Mutating a nanobody against a DUF2750 domain

The nanobody covered a surface of a DUF2750 domain-containing protein from Bacteroidota, where an acidic helical stretch with exposed hydrophobic side chains lay beside strands and a loop.

Target: MITKEEVASVSQLDAFARYKYFIKRVADSETIYSLSKNNELALAEIDGMKLVSIWSAPEFAKECAVNEWTDYSVIKLSLDDFKEEVGILISENAYLINVFSIKDKTGFVVKWEELWRDIDDELDEYI

Starting nanobody: QVQLVESGGGVVQAGGSLRLSCAASGSDSRILYMAWYRQAPGNVRRLVAAILSKHGLANYEDSVRGRFTISRDNAENTVSLQMNSLKPEDTAIYYCNVFYYDPANREDGYSWGQGTQVTVSS

Predicted structure:
């Protein structure tokens, strides 16, 4: 659980800084958060490409449940479940990953393989 | 190997409904993902809807979202596709698909059903 002060502070960072924060927090907690409605994950769209949106904590995800995502709920995924099961959905649909968007601003956009390279590199530092 | 038995196809008028069912059996394998694909004449096989085994998360192709509902019965290892407000362009052979892990052989696998015809007449 994170404080409102931490939420405000991290939300002032640019997209790449938020991405680096995300990687560290997810490697530590081994948990990823997203938004879902009717059992579908929230998707953003850029230039016809669909992106799955993810966050490091439920507080950040909840802040983004606005506008077209107003009826969406936070979903908690273990890192293993995200990799094993959600990875199948992402690869079958060629989705990109929208990491740590904030109100009306896109997060850092990465491919599935790039995301996991960075997560795996951070996990190796906990050995 | 996971074996699949599909049912529920048929002929229906536009605006009608059908429910497809697919039962998975024949293995102690861990089913990770169940899906329906369809193939219209002269076209490639395309994903219609998919559902994850553990979280129940679903994904739909755009043209069926809101009209079709995929669901899973974990006790029976059965996936269903409720198809409402059917249109002629939904006419296709529908295939059940599962992605599984076989812990005995430490291997991933896909299994496909033999397909069931859905025909929507105007």
């Amino acid at each position: 659980m994170i404080t409102k002060e931490e939420v405000a502070s991290v939300s002032q960072l640019d997209a790449f800084a938020r991405y680096k924060y995300f990687i560290k927090r997810v490697a530590d907690s081994e948990t990823i958060y997203s938004l879902s409605k009717n059992n579908e994950l929230a998707l953003a769209e850029i230039d016809g490409m669909k992106l799955v949106s993810i966050w490091s904590a439920p507080e950040f995800a909840k802040e983004c449940a606005v506008n077209e995502w107003t009826d969406y709920s936070v979903i908690k995924l273990s890192l293993d479940d995200f990799k094993e099961e959600v990875g199948i959905l992402i690869s079958e649909n060629a989705y990109l990953i929208n990491v740590f968007s904030i109100k009306d601003k896109t997060g850092f956009v990465v491919k599935w393989e790039e995301l996991w390279r960075d997560i795996d590199d951070e996990l190796d530092e906990y050995i | 190997q996971v074996q699949l038995v599909e049912s529920g196809g048929g002929v229906v008028q536009a605006g009608g409904s059908l429910r497809l069912s697919c039962a998975a059996s024949g293995s102690d394998s861990r089913i990770l993902y169940m899906a329906w694909y369809r193939q219209a004449p002269g076209n490639v096989r395309r994903l219609v809807a998919a559902i994850l085994s553990k979280h129940g998360l679903a994904n739909y192709e755009d043209s069926v979202r809101g009209r079709f509902t995929i669901s899973r019965d974990n006790a029976e290892n059965t996936v269903s596709l409720q198809m409402n407000s059917l249109k002629p362009e939904d006419t296709a052979i529908y295939y059940c698909n599962v992605f599984y892990y076989d812990p005995a052989n430490r291997e991933d696998g896909y299994s496909w059903g033999q397909g069931t015809q859905v025909t929507v007449s105007s």

Numbering is sequential along each chain, with no antibody scheme. Every structure and binding outcome here was computed, and none was measured.

At the start, binder CDR1 lay against target E84, I88 and L89, while CDR2 ran from target D81 and E85 to the N39 loop. Each mutant was built on the reference, the best design so far, and compared with it.

Mutant 1. R30S+Y33R+L52W+K54R was predicted to weaken binding greatly. No reliable complex emerged, leaving any new contacts unknown. Serine removed the charge that had paired with target E84, while the CDR changes at 33 and 52 put charge and bulk near target L89, a plausible mismatch.

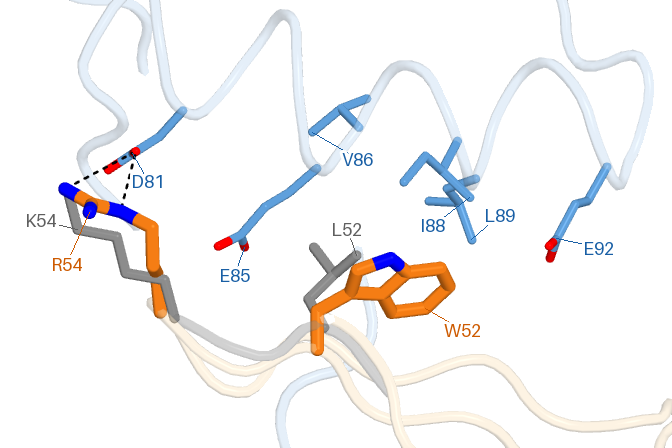
L52W and K54R near target D81, E85 and L89, with old side chains gray, new ones orange and target residues blue. Throughout, dashed lines are the polar contacts of just the one model drawn; the description keeps to bonds found in a majority of the models.

Mutant 2. L57S+N59D+Y110W also came out far behind in the prediction, with its placement uncertain. Binder L57 had covered target L41 and I75, which serine could hardly do. N59D brought negative charge toward an acidic surface, replacing an amide bonded to target N93 and Y95.

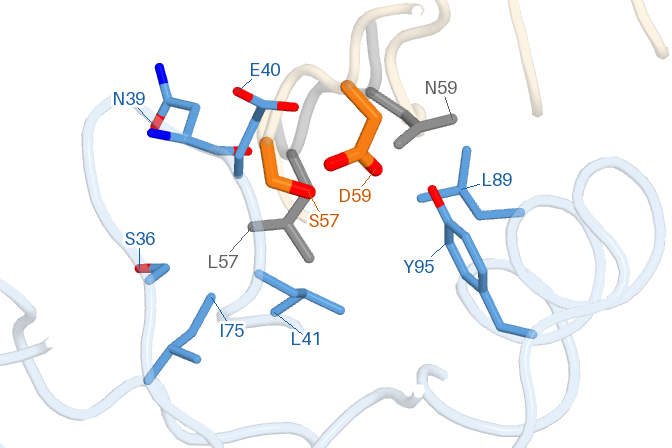
N59D and L57S, laid onto the reference pose, near target L41, I75 and Y95.

Mutant 3. L32V+Y33F+L52V+G56D was a poorer predicted binder. It had no dependable pose, but the valines shortened side chains that had rested on the target helix between E84 and L89, perhaps loosening the fit.

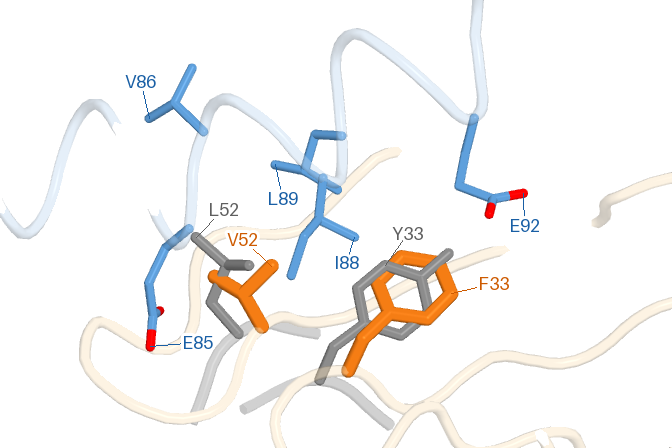
Y33F and L52V near target E85, I88 and L89.

Mutant 4. L52F+N59P+Y110I was computed to be unfavorable, again without a settled pose. Proline could not reproduce binder N59's hydrogen bonds, nor isoleucine the bond from Y110 to target E92. The mutations' separate effects were unresolved.

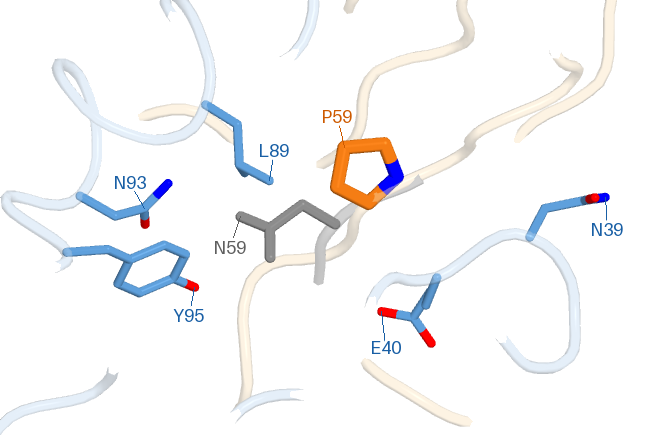
N59P near target L89, N93 and Y95.

Mutant 5. L52K+K54R+A58T+F99I fell far behind in the prediction. The model could not place it with confidence. Lysine at 52 may have been costly, since the leucine had touched hydrophobic target V86 and L89.

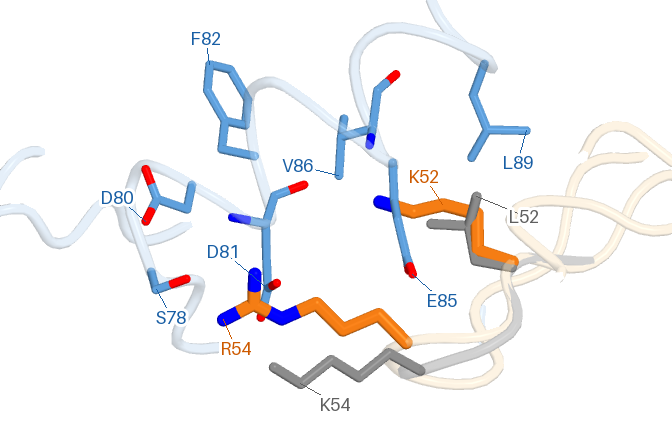
L52K and K54R, laid onto the reference pose, near target D81, E85 and V86.

Mutant 6. S53K+K54R+L57V was predicted to weaken binding sharply and gave no trustworthy complex. In CDR2 it replaced a small hydrogen-bond partner of target E85 with a long chain and shortened the leucine over target L41. Added positive charge was evidently not enough, even on this acidic face.

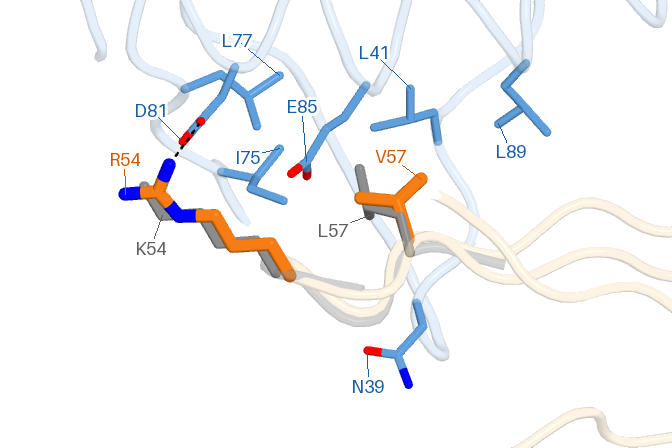
L57V and K54R near target L41, I75 and D81.

Mutant 7. L32I+L52F+A58I was predicted to strengthen binding greatly and became the reference. Binder F52 lay across target E85, I88 and L89, trading V86 for I88, while I32 kept only E84. I58 retained the backbone hydrogen bond to target N39 and added packing against N39 and E40. Better nonpolar coverage may have outweighed the loss of S53's bond to target E85 and some L57 packing. L52F had also been in mutant 4, so its companions mattered.

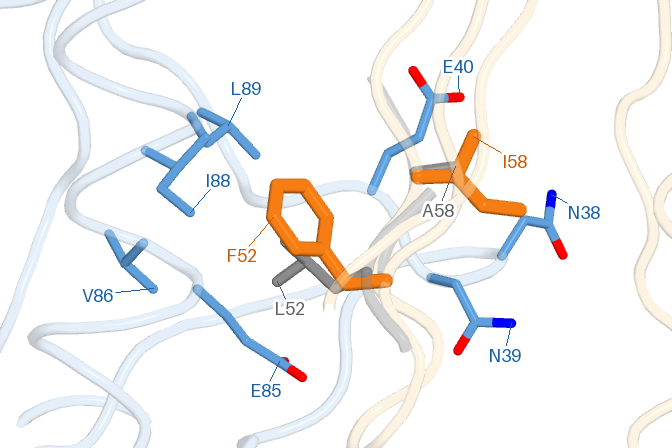
L52F and A58I near target N39, E40, I88 and L89.

Mutant 8. F52R+G56L+Y110Q was a much poorer predicted binder, with no convincing pose. Arginine replaced the ring covering target I88 and L89, and leucine may have strained CDR2 where glycine had only grazed target N39.

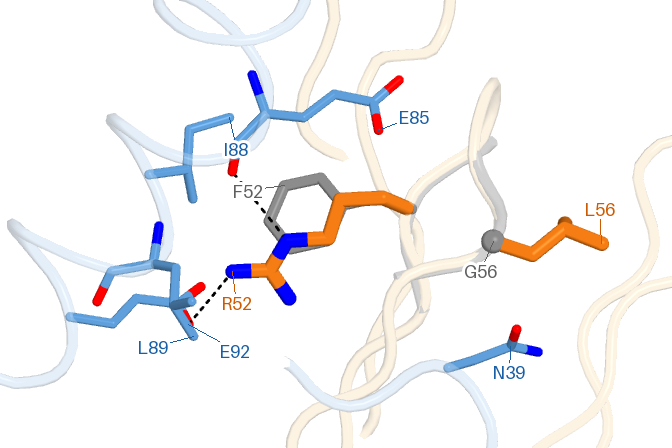
F52R and G56L near target N39, I88 and L89.

Mutant 9. G56R+L57Y+Y110R was computed to be strongly unfavorable. Its orientation was unresolved, though larger neighboring side chains in CDR2 could have crowded target N39 and L41.

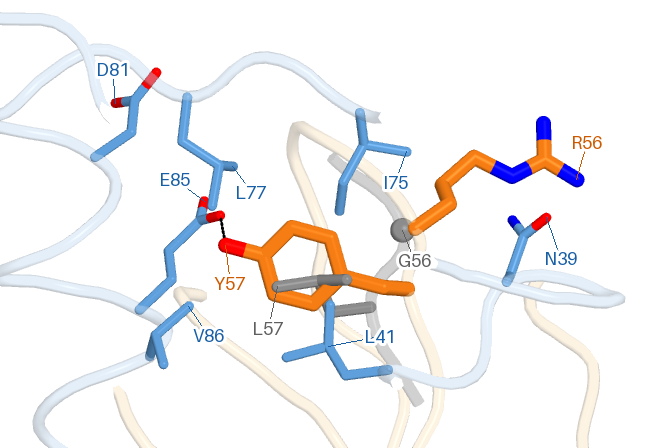
L57Y and G56R near target N39, L41 and I75.

Mutant 10. R30K+S53Y+H55S+L57Y came out far behind in the prediction and also lacked a reliable pose. Serine probably gave up binder H55's packing on target L77 and D81, while the tyrosines demanded more room near target E85 and L41.

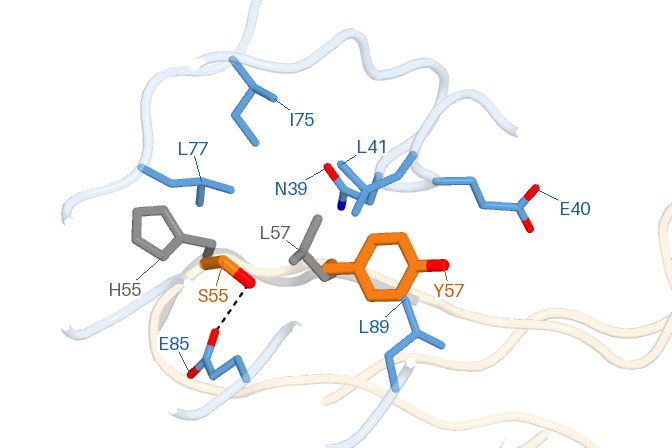
H55S and L57Y near target L41, L77 and E85.

Mutant 11. H55T+Y101R+G109L was a better predicted binder and was carried forward. Binder T55 kept the packing on target L77 and the backbone bond to E85, but exchanged a hydrogen bond to D81 for another to E85. Threonine's methyl and hydroxyl seemed to suit this mixed site. In CDR3, R101 formed a salt bridge to target E84 where tyrosine had made no lasting contact. L109 had no consistent partner.

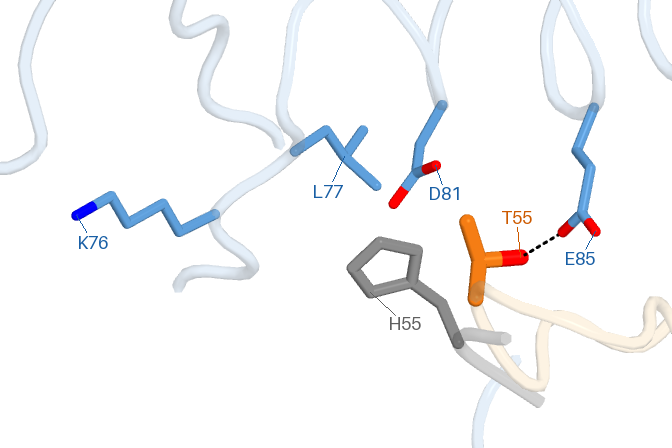
H55T near target L77, D81 and E85.

Mutant 12. Y33S+F99K+N105T+D108Y came out ahead in the prediction and became the reference. Binder Y108 packed and hydrogen-bonded against target E84, replacing an aspartate that may have repelled it. K99 still touched target I88, and T105 made no regular contact. S33 surrendered the tyrosine's contacts with target E92, and Y110 lost its bond there too. Framework Y37 and L47 engaged E92 instead, possibly using the freed space.

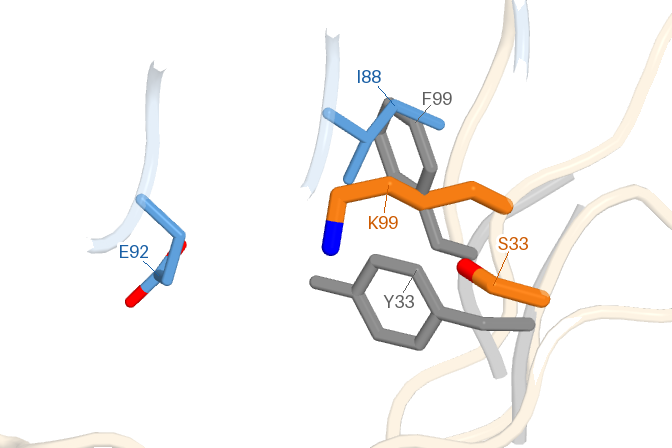
Y33S and F99K near target I88 and E92.

Mutant 13. I32T+G56D+I58F+Y108W was predicted to weaken binding substantially. Binder F58 preserved the contacts with target N39, and D56 gained a backbone bond there. The losses centered on target E84: T32 shifted to E85, W108 packed without a hydrogen bond, and R30's salt bridge disappeared. This suggested that the hold on E84 mattered.

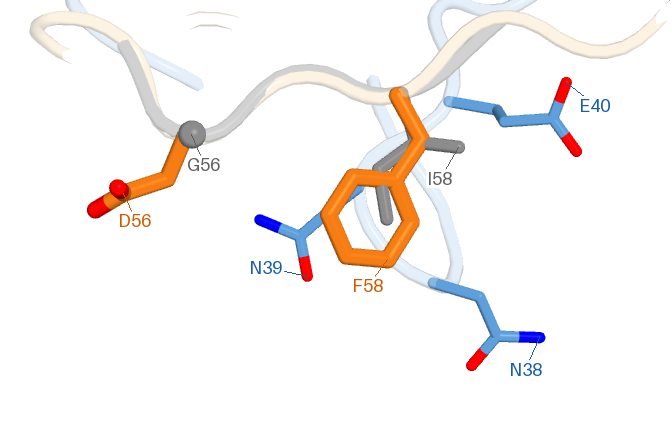
I58F and G56D near target N38, N39 and E40.

Mutant 14. K54T+K99H+R101Y was computed to be unfavorable. Binder T54 added a hydrogen bond to target E85 and H99 stayed on I88, but Y101 lost the E84 salt bridge. Framework packing on target E92 and Y60's bond to E40 also went. Reduced positive charge may have contributed.

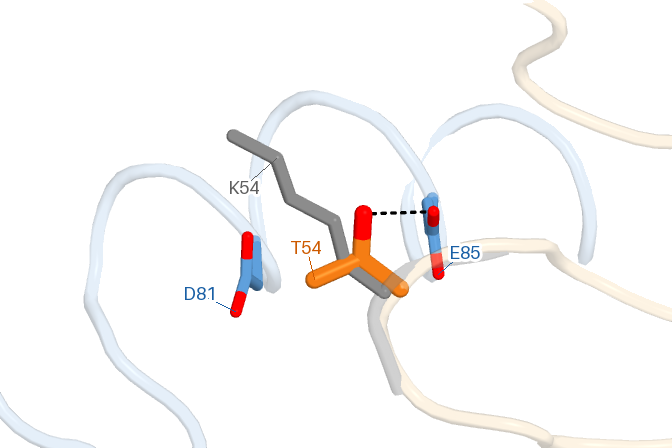
K54T near target D81 and E85.

Mutant 15. L57P+R101N+Y108W was a far poorer predicted binder, with no credible pose. It removed the charge and hydroxyl that CDR3 had offered target E84, and proline may have distorted CDR2 over target L41 and I75.

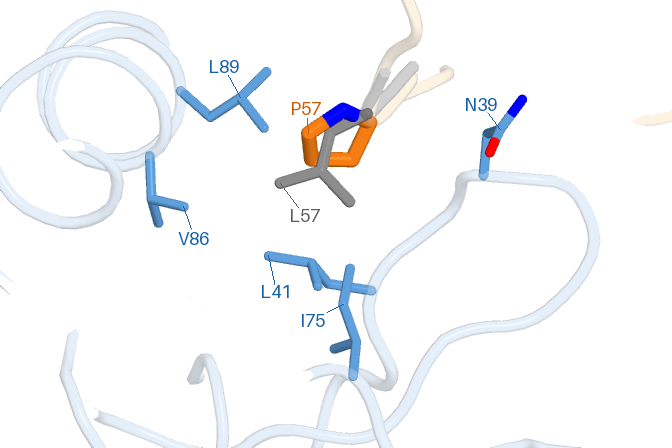
L57P near target N39, L41 and I75.

Mutant 16. R30L+F52Y+T55I was computed to be highly unfavorable. Binder Y52 kept its packing and bonded to target E92, which also gained a salt bridge from K99. However, L30 lost target E84, I55 lost the hydroxyl bond to E85, and S53's backbone let go of E85. The gains at E92 apparently could not compensate.

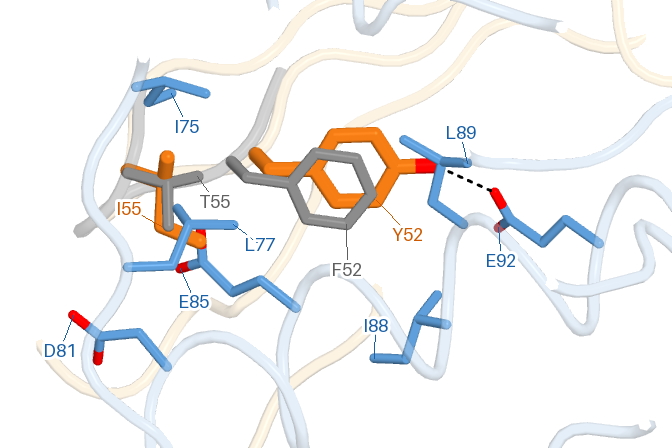
T55I and F52Y near target L77, E85 and E92.

Mutant 17. F52S+K54E+L57I+Y108D came out far behind in the prediction. Binder I57 extended its packing to target L77, but S52 no longer covered I88 and L89. E54 left target D81 and D108 left E84, consistent with repulsion between acids. Bonds to target N93 and E40 were lost as well.

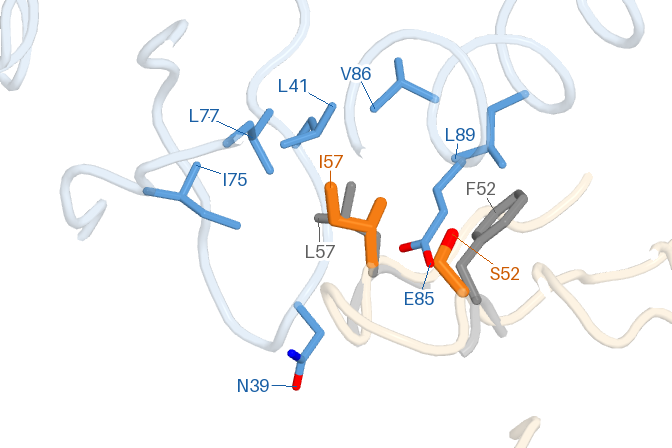
L57I and F52S near target L41, L77 and L89.

The best design was mutant 12, combining the mutations of mutants 7, 11 and 12. It had a confidently modelled interface and was a far better predicted binder than the start.

Final nanobody: QVQLVESGGGVVQAGGSLRLSCAASGSDSRIISMAWYRQAPGNVRRLVAAIFSKTGLINYEDSVRGRFTISRDNAENTVSLQMNSLKPEDTAIYYCNVKYRDPATREYLYSWGQGTQVTVSS

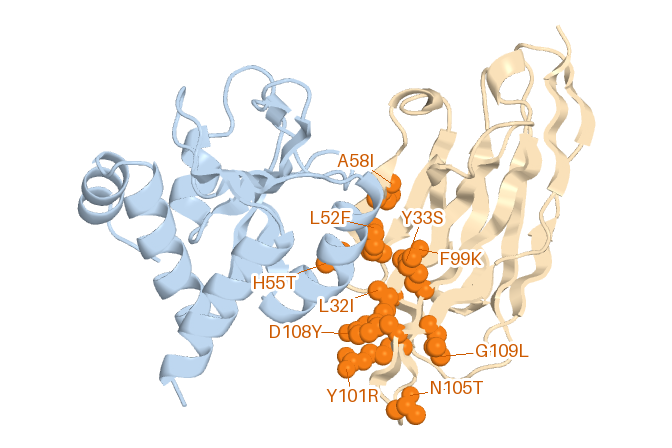
The final complex, with target pale blue, binder pale orange and side chains differing from the start as orange spheres.

The predictions favored nonpolar cover for the target's hydrophobic residues, surrounded by partners for its acids, although no mutation was tested alone. Binder F52 covered target I88 and L89, L57 covered L41 and I75, and I58 packed beside its backbone bond to N39. Target E84 was best served by arginines at 30 and 101 and tyrosine at 108, and E85 by the backbone of 53 to 55 and the T55 hydroxyl. N59 bonded to target N93, while framework Y37 and L47 met E92, Y60 and R65 met E40, and D62 met K50.

The predictions argued against small or charged residues at binder 52, acids facing target D81 or E84, and giving up the polar contacts to E84 and E85. Every mutant that replaced S53, G56, L57 or N59 also fell behind, so these are reasonable residues to keep.